Client: Which surface of the target, mitochondrial methylmalonyl-CoA epimerase from Digenea, does this 70-residue minibinder cover?

Target sequence: MLAKLQPLLCSFARGLSTKPWKVTGLNHVAMVVPDVEKAATFYRDTFGVQVDKPFTAEAHGVHVAFVHMGNTKIELISPIDEHSPVAKFLERNKSGGLHHICVEVDDLRGAVEGIKKKNLRFLAPEPKVGACGLPVIFMHPKDANGVLIELEASHSTEGH

Starting binder sequence: GEKKTYFEVPKKYYNVLDKYLNNEPDEDDDLIMSYIYAQVFQEAKKYVNPKKFKFVKEDGKIYAVVFEKQ

Structure prediction before any mutation:
Amino acid sequence: MLAKLQPLLCSFARGLSTKPWKVTGLNHVAMVVPDVEKAATFYRDTFGVQVDKPFTAEAHGVHVAFVHMGNTKIELISPIDEHSPVAKFLERNKSGGLHHICVEVDDLRGAVEGIKKKNLRFLAPEPKVGACGLPVIFMHPKDANGVLIELEASHSTEGH
Amino acid sequence: GEKKTYFEVPKKYYNVLDKYLNNEPDEDDDLIMSYIYAQVFQEAKKYVNPKKFKFVKEDGKIYAVVFEKQ
Repeated sequence: MLAKLQPLLCSFARGLSTKPWKVTGLNHVAMVVPDVEKAATFYRDTFGVQVDKPFTAEAHGVHVAFVHMGNTKIELISPIDEHSPVAKFLERNKSGGLHHICVEVDDLRGAVEGIKKKNLRFLAPEPKVGACGLPVIFMHPKDANGVLIELEASHSTEGH
Repeated sequence: GEKKTYFEVPKKYYNVLDKYLNNEPDEDDDLIMSYIYAQVFQEAKKYVNPKKFKFVKEDGKIYAVVFEKQ
């Protein structure tokens, strides 16, 4: 009968949010721009911030540069060609625009479970290891006020 | 000659890809395209050495046409 007492004790705590996970930071904000080199130069010259050397991310069909803003990064991206997944985004927004944000969470599995209970969708059923070596998962933008939100684990965890 | 390899795209992506290929994507579809592109590239990488690819539709199916570097 001890198992039946535990549900009752949890019921007494129902007025307090027992969210087992929290947002720990904003990892980056991604921006589509016509020309990564020009945008990188703009941030470096105007704001005096560190800007990493641009590179091509073939897996994503884009040129990339990271702009360091102290507590987060801006990920500047531009299409490699007319077939790039951001080429049509740029046609609609010729000067560029915000593309997605990446939010760090301390318990990615807990965050996924909690968000699913609110009937909010992800683009995949489970997190996968992202380009940085940490687990990530994307929320469906229709459920996130039209914003593509990437959730990233703050630290790698062994297994489940 | 130029190496091309066709990979059939999973049907779960067809709703977004159909609209994209018909120049009718909404803004959410444009955002989701970056995710789809990366997933298809990762799968193609298991079989070929991809440089870039494009989506095409043929006979009701959608393919990634992958170009390899020599």

Consultant: It covers a patch running from the target's Glu58–His60 loop, across Pro85, Phe89, His99, Leu123, Phe138 and Leu148, to a basic rim of Lys88, Arg92 and Lys142. The binder's second helix makes most of the contacts. All structures and binding outcomes here are predictions, with no measured affinities behind them. Each mutant is compared with the parent sequence, meaning the best design so far.

Client: Hypothetically, would L31M with K52Y make the binder worse or better at binding?

Consultant: Neither, by prediction, so the parent sequence stays. In the second helix, Met31 keeps leucine's contacts with the target's His99 and Leu148 but loses Phe89. On the second strand, Tyr52 gives up lysine's contact with the target's Ile80 and salt bridge to Asp81, and meets His83 instead. Methionine may be a passable hydrophobic substitute, though the two effects could also cancel.

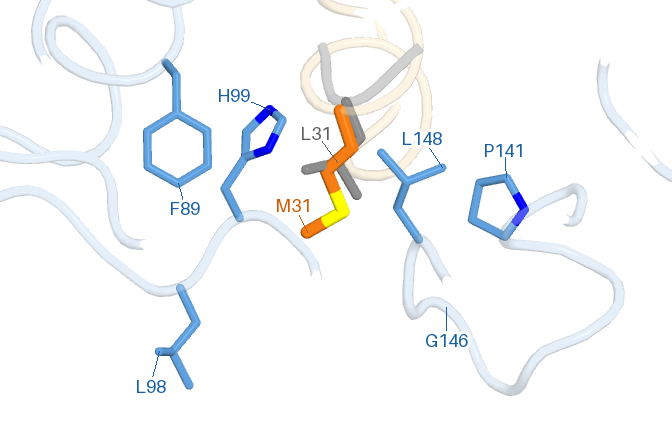
L31M near the target's Phe89, His99 and Leu148, with the old side chain gray, the new one orange and target residues blue. Each close-up shows one of several predicted models, with close polar atoms joined by dashes; the text goes by what most predictions agree on, which may be fewer bonds.

Client: Is the T5S mutant likely to gain or lose affinity?

Consultant: It is predicted to gain, and becomes the parent sequence. Position 5 lies in the binder's first strand, where neither threonine nor serine touches the target consistently. The contacts don't explain this gain.

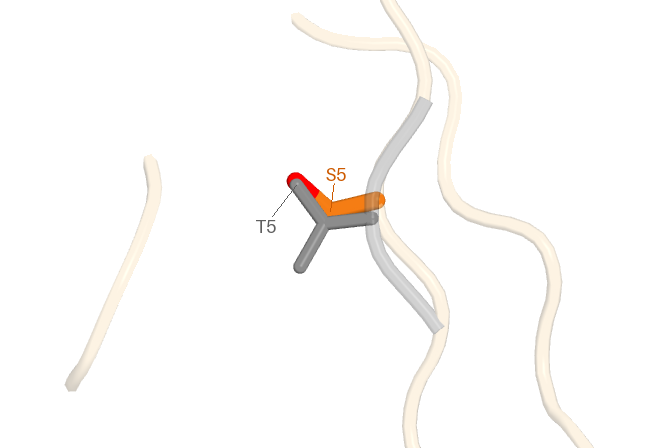
T5S, with no target residue close enough to be drawn.

Client: What do P25A and F41W together do to the interaction?

Consultant: They tighten it in the prediction, and both are carried forward. In the loop before the second helix, Pro25 rested against the target's Arg92, whereas Ala25 hydrogen bonds to it through the backbone. The binder's Glu27 now reaches Arg92 too. Farther along the helix, Trp41 lies against the target's Glu58 and Ala59, as phenylalanine did. This mutant alone cannot tell us which mutation helps.

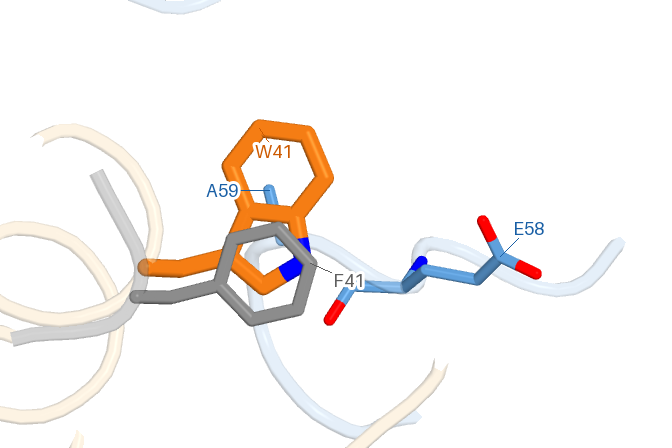
F41W beside the target's Glu58 and Ala59.

Client: Would the reversal, W41F, leave it binding any differently from the parent sequence?

Consultant: No, predicted binding is essentially the same, and Trp41 stays. Either ring covers the target's Glu58 and Ala59. That suggests the previous gain came mainly from P25A, perhaps because replacing a rigid proline lets the loop settle against Arg92.

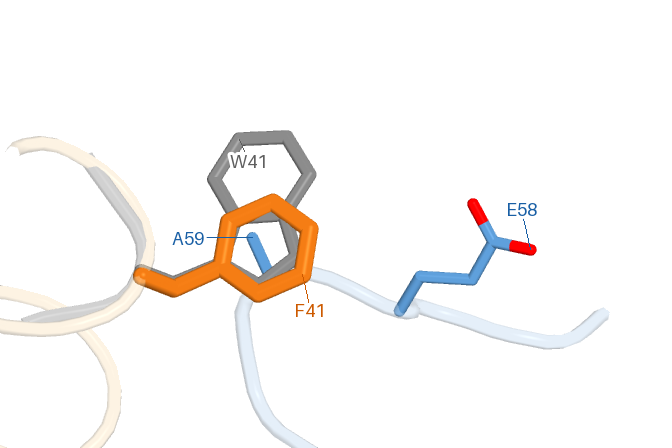
W41F beside the target's Glu58 and Ala59.

Client: Would you label D30L a gain, a loss or neutral for binding?

Consultant: A predicted gain, and Leu30 joins the parent sequence. Asp30, early in the second helix, formed a salt bridge with the target's Arg92. Leucine instead nestles against Lys88, Phe89 and Arg92, while the binder's Glu27 takes over the salt bridge and hydrogen bonds to the target's Asn93. Lysine and arginine have long hydrocarbon stems, so together with Phe89 they plausibly make a hydrophobic seat for leucine, despite their charged tips.

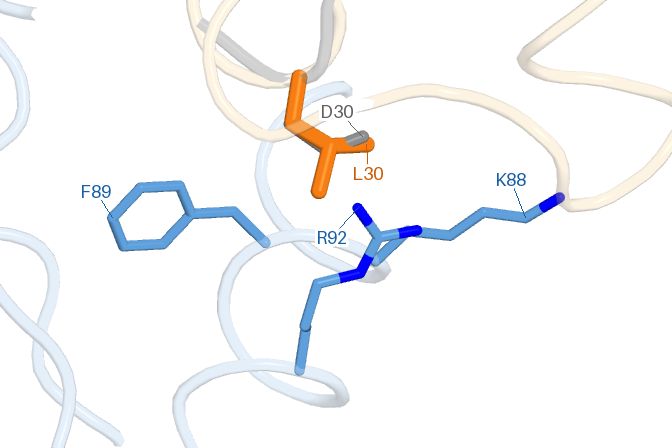
D30L among the target's Lys88, Phe89 and Arg92.

Client: Would W41F combined with K52R make binding worse or better?

Consultant: Neither is expected, and neither mutation is kept. Phe41 again covers the target's Glu58 and Ala59, and Arg52 preserves lysine's salt bridge to the target's Asp81. The binder's Ser34 also picks up a contact with the target's Pro85, without evident benefit.

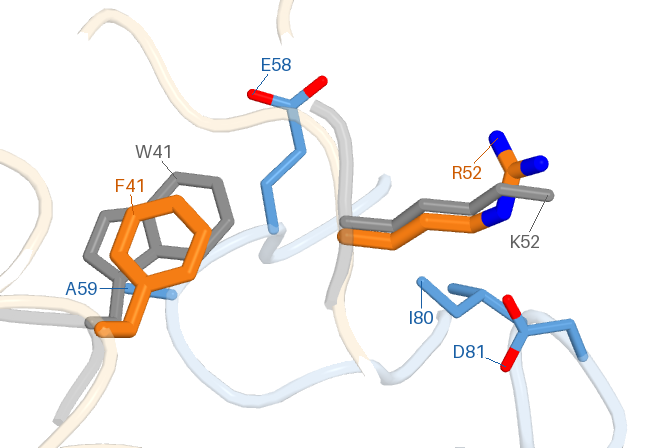
W41F and K52R with the target's Glu58, Ala59, Ile80 and Asp81.

Client: Now that Leu30 is in place, is W41F alone likely to gain or lose affinity?

Consultant: Likely neither; predicted affinity holds, and the parent sequence is unchanged. The ring keeps its contacts with the target's Glu58 and Ala59, so tryptophan's extra bulk seems unnecessary. The hydrogen bond from the binder's Glu27 to the target's Asn93 disappears at no apparent cost.

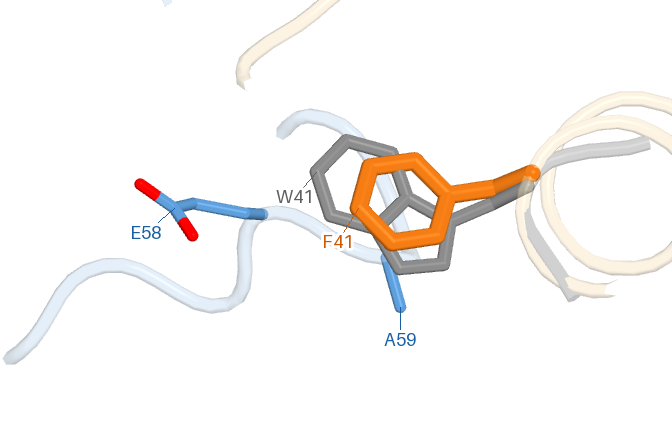
W41F next to the target's Glu58 and Ala59.

Client: What does Y35L with F53D do to the interaction?

Consultant: It loosens it greatly in the model, and the mutant is dropped. Tyr35, in the middle of the second helix, lay against the target's Leu123 and Phe138; leucine reaches Phe138 and Leu148 instead. Position 53, on the second strand, only grazes the target, at His83 before and Lys88 after.

The binder also shifts in its site. Its Tyr20 and Ala25 lose their holds on the target's Lys88 and Arg92, its Lys12 meets Leu123, and its Lys19 comes close to the like-charged Lys142. Losing the tyrosine ring could be responsible, or an aspartate replacing Phe53 could disturb the binder's own fold. The two can't be separated here.

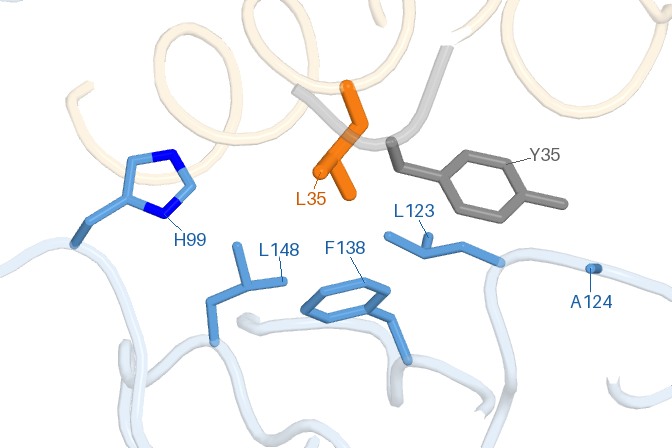
Y35L near the target's Leu123, Phe138 and Leu148.

Client: Would K52R by itself leave it binding any differently?

Consultant: No, the prediction is much the same, so Lys52 stays. Both side chains are long and positively charged, and either forms the salt bridge with the target's Asp81.

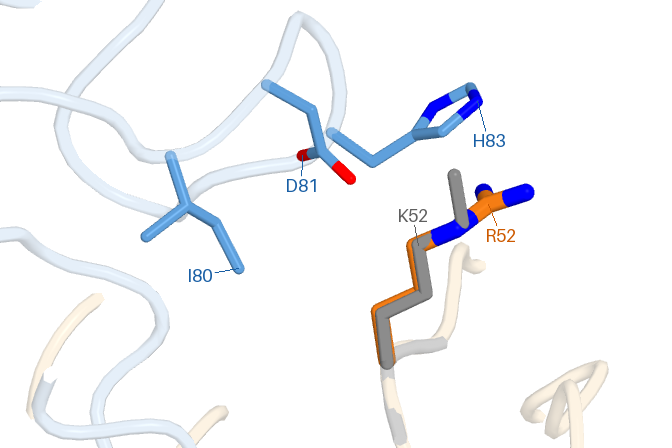
K52R near the target's Ile80, Asp81 and His83.

Client: Is D28E with W41Y a gain, a loss or neutral?

Consultant: Neutral, as computed, and it isn't adopted. Near the start of the second helix, Glu28 still touches the target's Pro141 and Lys142 and adds Gly146, but loses aspartate's salt bridge to Lys142. Tyr41 covers the target's Glu58 and Ala59, so this ring appears to fit as well.

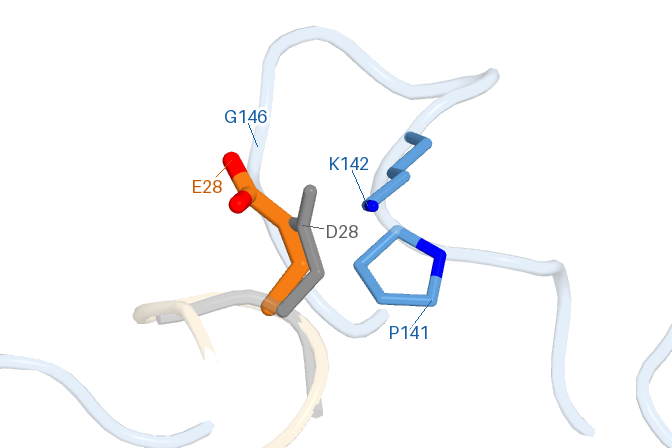
D28E beside the target's Pro141, Lys142 and Gly146.

Client: Hypothetically, would S34N make it a worse or a better binder?

Consultant: Worse, by prediction, so Ser34 stays. This serine, midway along the second helix, hydrogen bonds to the target's His99. Asparagine touches His99 without making that bond, and the binder's Glu27 loses its bond to the target's Asn93. The larger side chain probably cannot place its polar group where serine's hydroxyl sits.

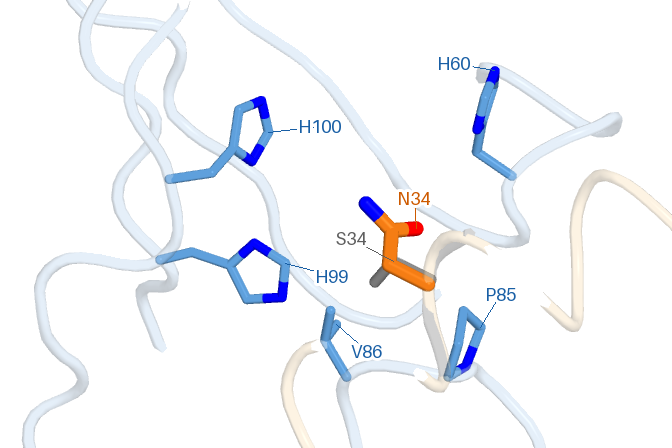
S34N near the target's His60, Pro85 and His99.

Client: Is the W41V mutant likely to gain or lose affinity?

Consultant: It is predicted to lose a great deal, and is set aside. Valine touches the target's Ala59 and His60 but no longer Glu58, and the binder's Tyr37 loses Ala59 too. A short, branched side chain probably cannot cover this loop as a flat ring does, and valine is also less comfortable in a helix.

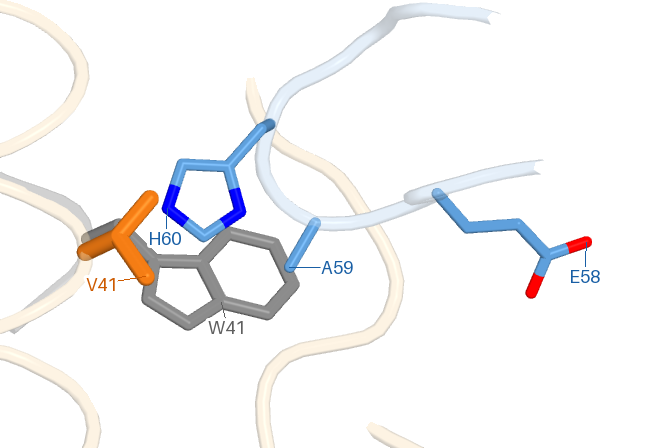
W41V near the target's Glu58, Ala59 and His60.

Client: What do Y35D and W41Y together do to the interaction?

Consultant: They are predicted to loosen it severely, and neither is kept. The model gives no reliable placement for this mutant, so I can't describe new contacts. In the parent sequence, Tyr35 covers the target's Leu123 and Phe138, and Trp41 covers Glu58 and Ala59. Since tyrosine at 41 was tolerated alongside D28E, suspicion falls on Y35D, which would bring a small charged group to a hydrophobic surface. That remains an inference.

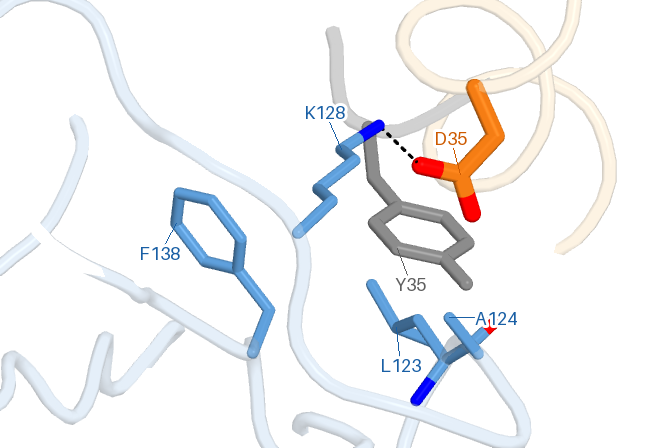
Y35D with the target's Leu123, Lys128 and Phe138.

Client: Would L31E leave it binding any differently from the parent sequence?

Consultant: Yes, far more weakly in the prediction, so Leu31 stays. Leucine sits among the target's Phe89, His99 and Leu148. Glutamate keeps only Leu148, adding a hydrogen bond to its backbone. That bond probably cannot repay the lost hydrophobic contact and the cost of shielding a charge from water. The uncharged methionine, tolerated alongside K52Y, fits that reading.

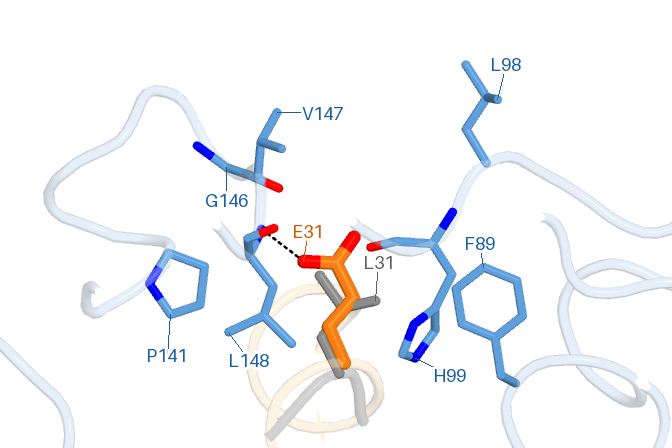
L31E among the target's Phe89, His99 and Leu148.

Client: How would you label S34D: gain, loss or neutral?

Consultant: A predicted loss, and it isn't carried forward. Aspartate touches the target's His99 but hydrogen bonds to His60 instead, while the binder's Tyr20 gains a bond to the backbone of the target's Ser84. These new bonds apparently don't compensate. Asparagine and aspartate both lose the His99 bond, which points to size and geometry more than charge.

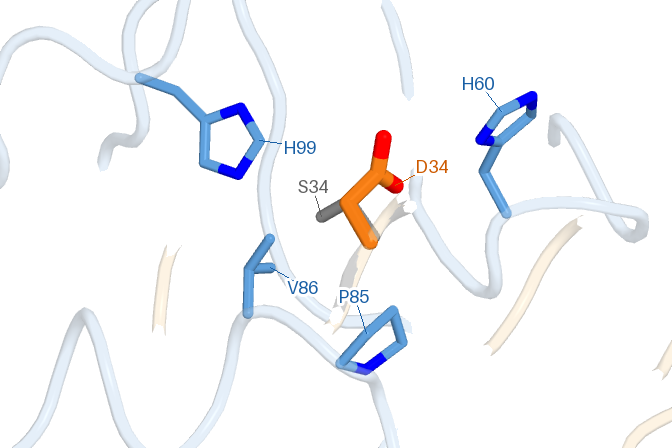
S34D near the target's His60, Pro85 and His99.

Client: Would W41R make binding worse or better?

Consultant: Much worse, the model predicts, so Trp41 remains. Arginine might look like a partner for the target's Glu58, but it touches only Ala59. The binder's Tyr37 loses Ala59, and its Lys69 loses a salt bridge to Glu58. Taken with valine, this suggests that neither length nor hydrophobicity alone replaces an aromatic face here.

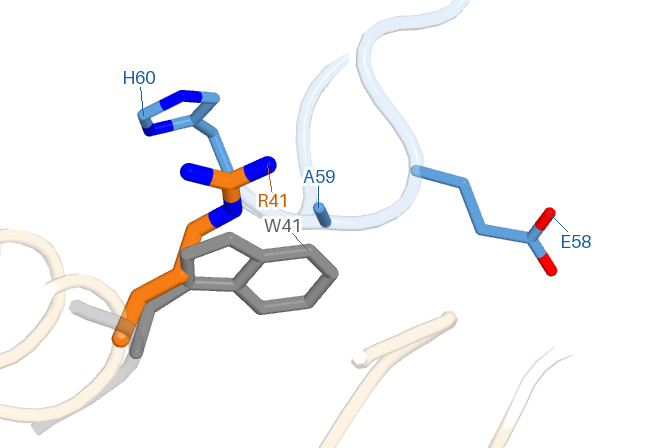
W41R near the target's Glu58, Ala59 and His60.

Client: Is D28E on its own likely to gain or lose affinity?

Consultant: Likely neither; it is expected to hold, and Asp28 stays. Glutamate again keeps the target's Pro141 and Lys142 and reaches Gly146, while giving up the salt bridge to Lys142. Either that bridge contributes little or the added contact offsets it.

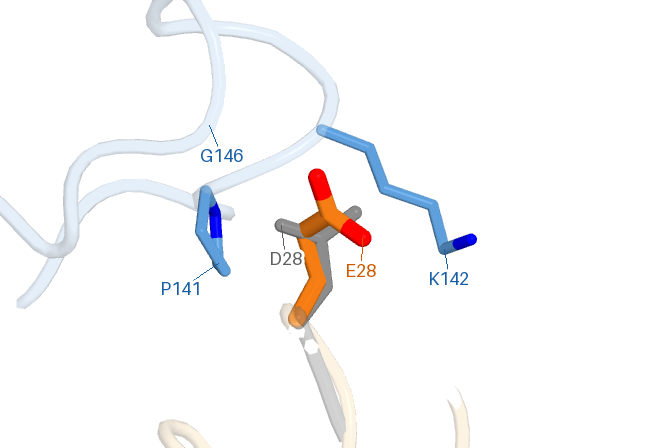
D28E next to the target's Pro141, Lys142 and Gly146.

Client: Which design comes out best overall?

Consultant: The one carrying T5S, P25A, D30L and F41W. It is predicted to bind far better than the starting design, and its interface is modelled with confidence.

Final binder sequence: GEKKSYFEVPKKYYNVLDKYLNNEADEDDLLIMSYIYAQVWQEAKKYVNPKKFKFVKEDGKIYAVVFEKQ

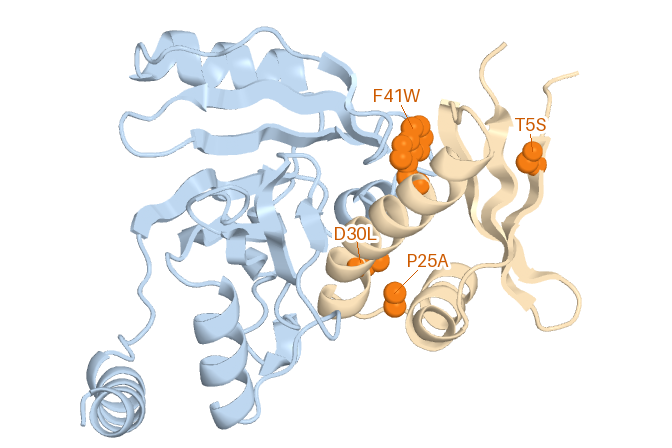
The whole final complex, with the target pale blue, the binder pale orange and the side chains that differ from the start as orange spheres.

Client: So what does this target want from a binder?

Consultant: The predictions favor a helix with hydrophobic side chains at binder positions 30 and 31: leucine against the target's Lys88, Phe89 and Arg92, then leucine, or perhaps methionine, by His99 and Leu148. They favor a small serine at 34 to hydrogen bond to the target's His99, and an aromatic ring at 41 over Glu58 and Ala59. Tyr35 seems worth keeping against the target's Leu123 and Phe138, although it was only changed in double mutants. The binder's Ile32 and Tyr37 also line the interface, but neither was varied.

Around the edge, they favor alanine over proline at binder position 25, with Glu27 pairing with the target's Arg92. Position 28 accepts either acidic residue and 52 takes lysine or arginine, while serine at 5 helps for no visible reason. The changes they warn against are glutamate at 31, asparagine or aspartate at 34, valine or arginine at 41 and, less certainly, giving up the rings at 35 or 53.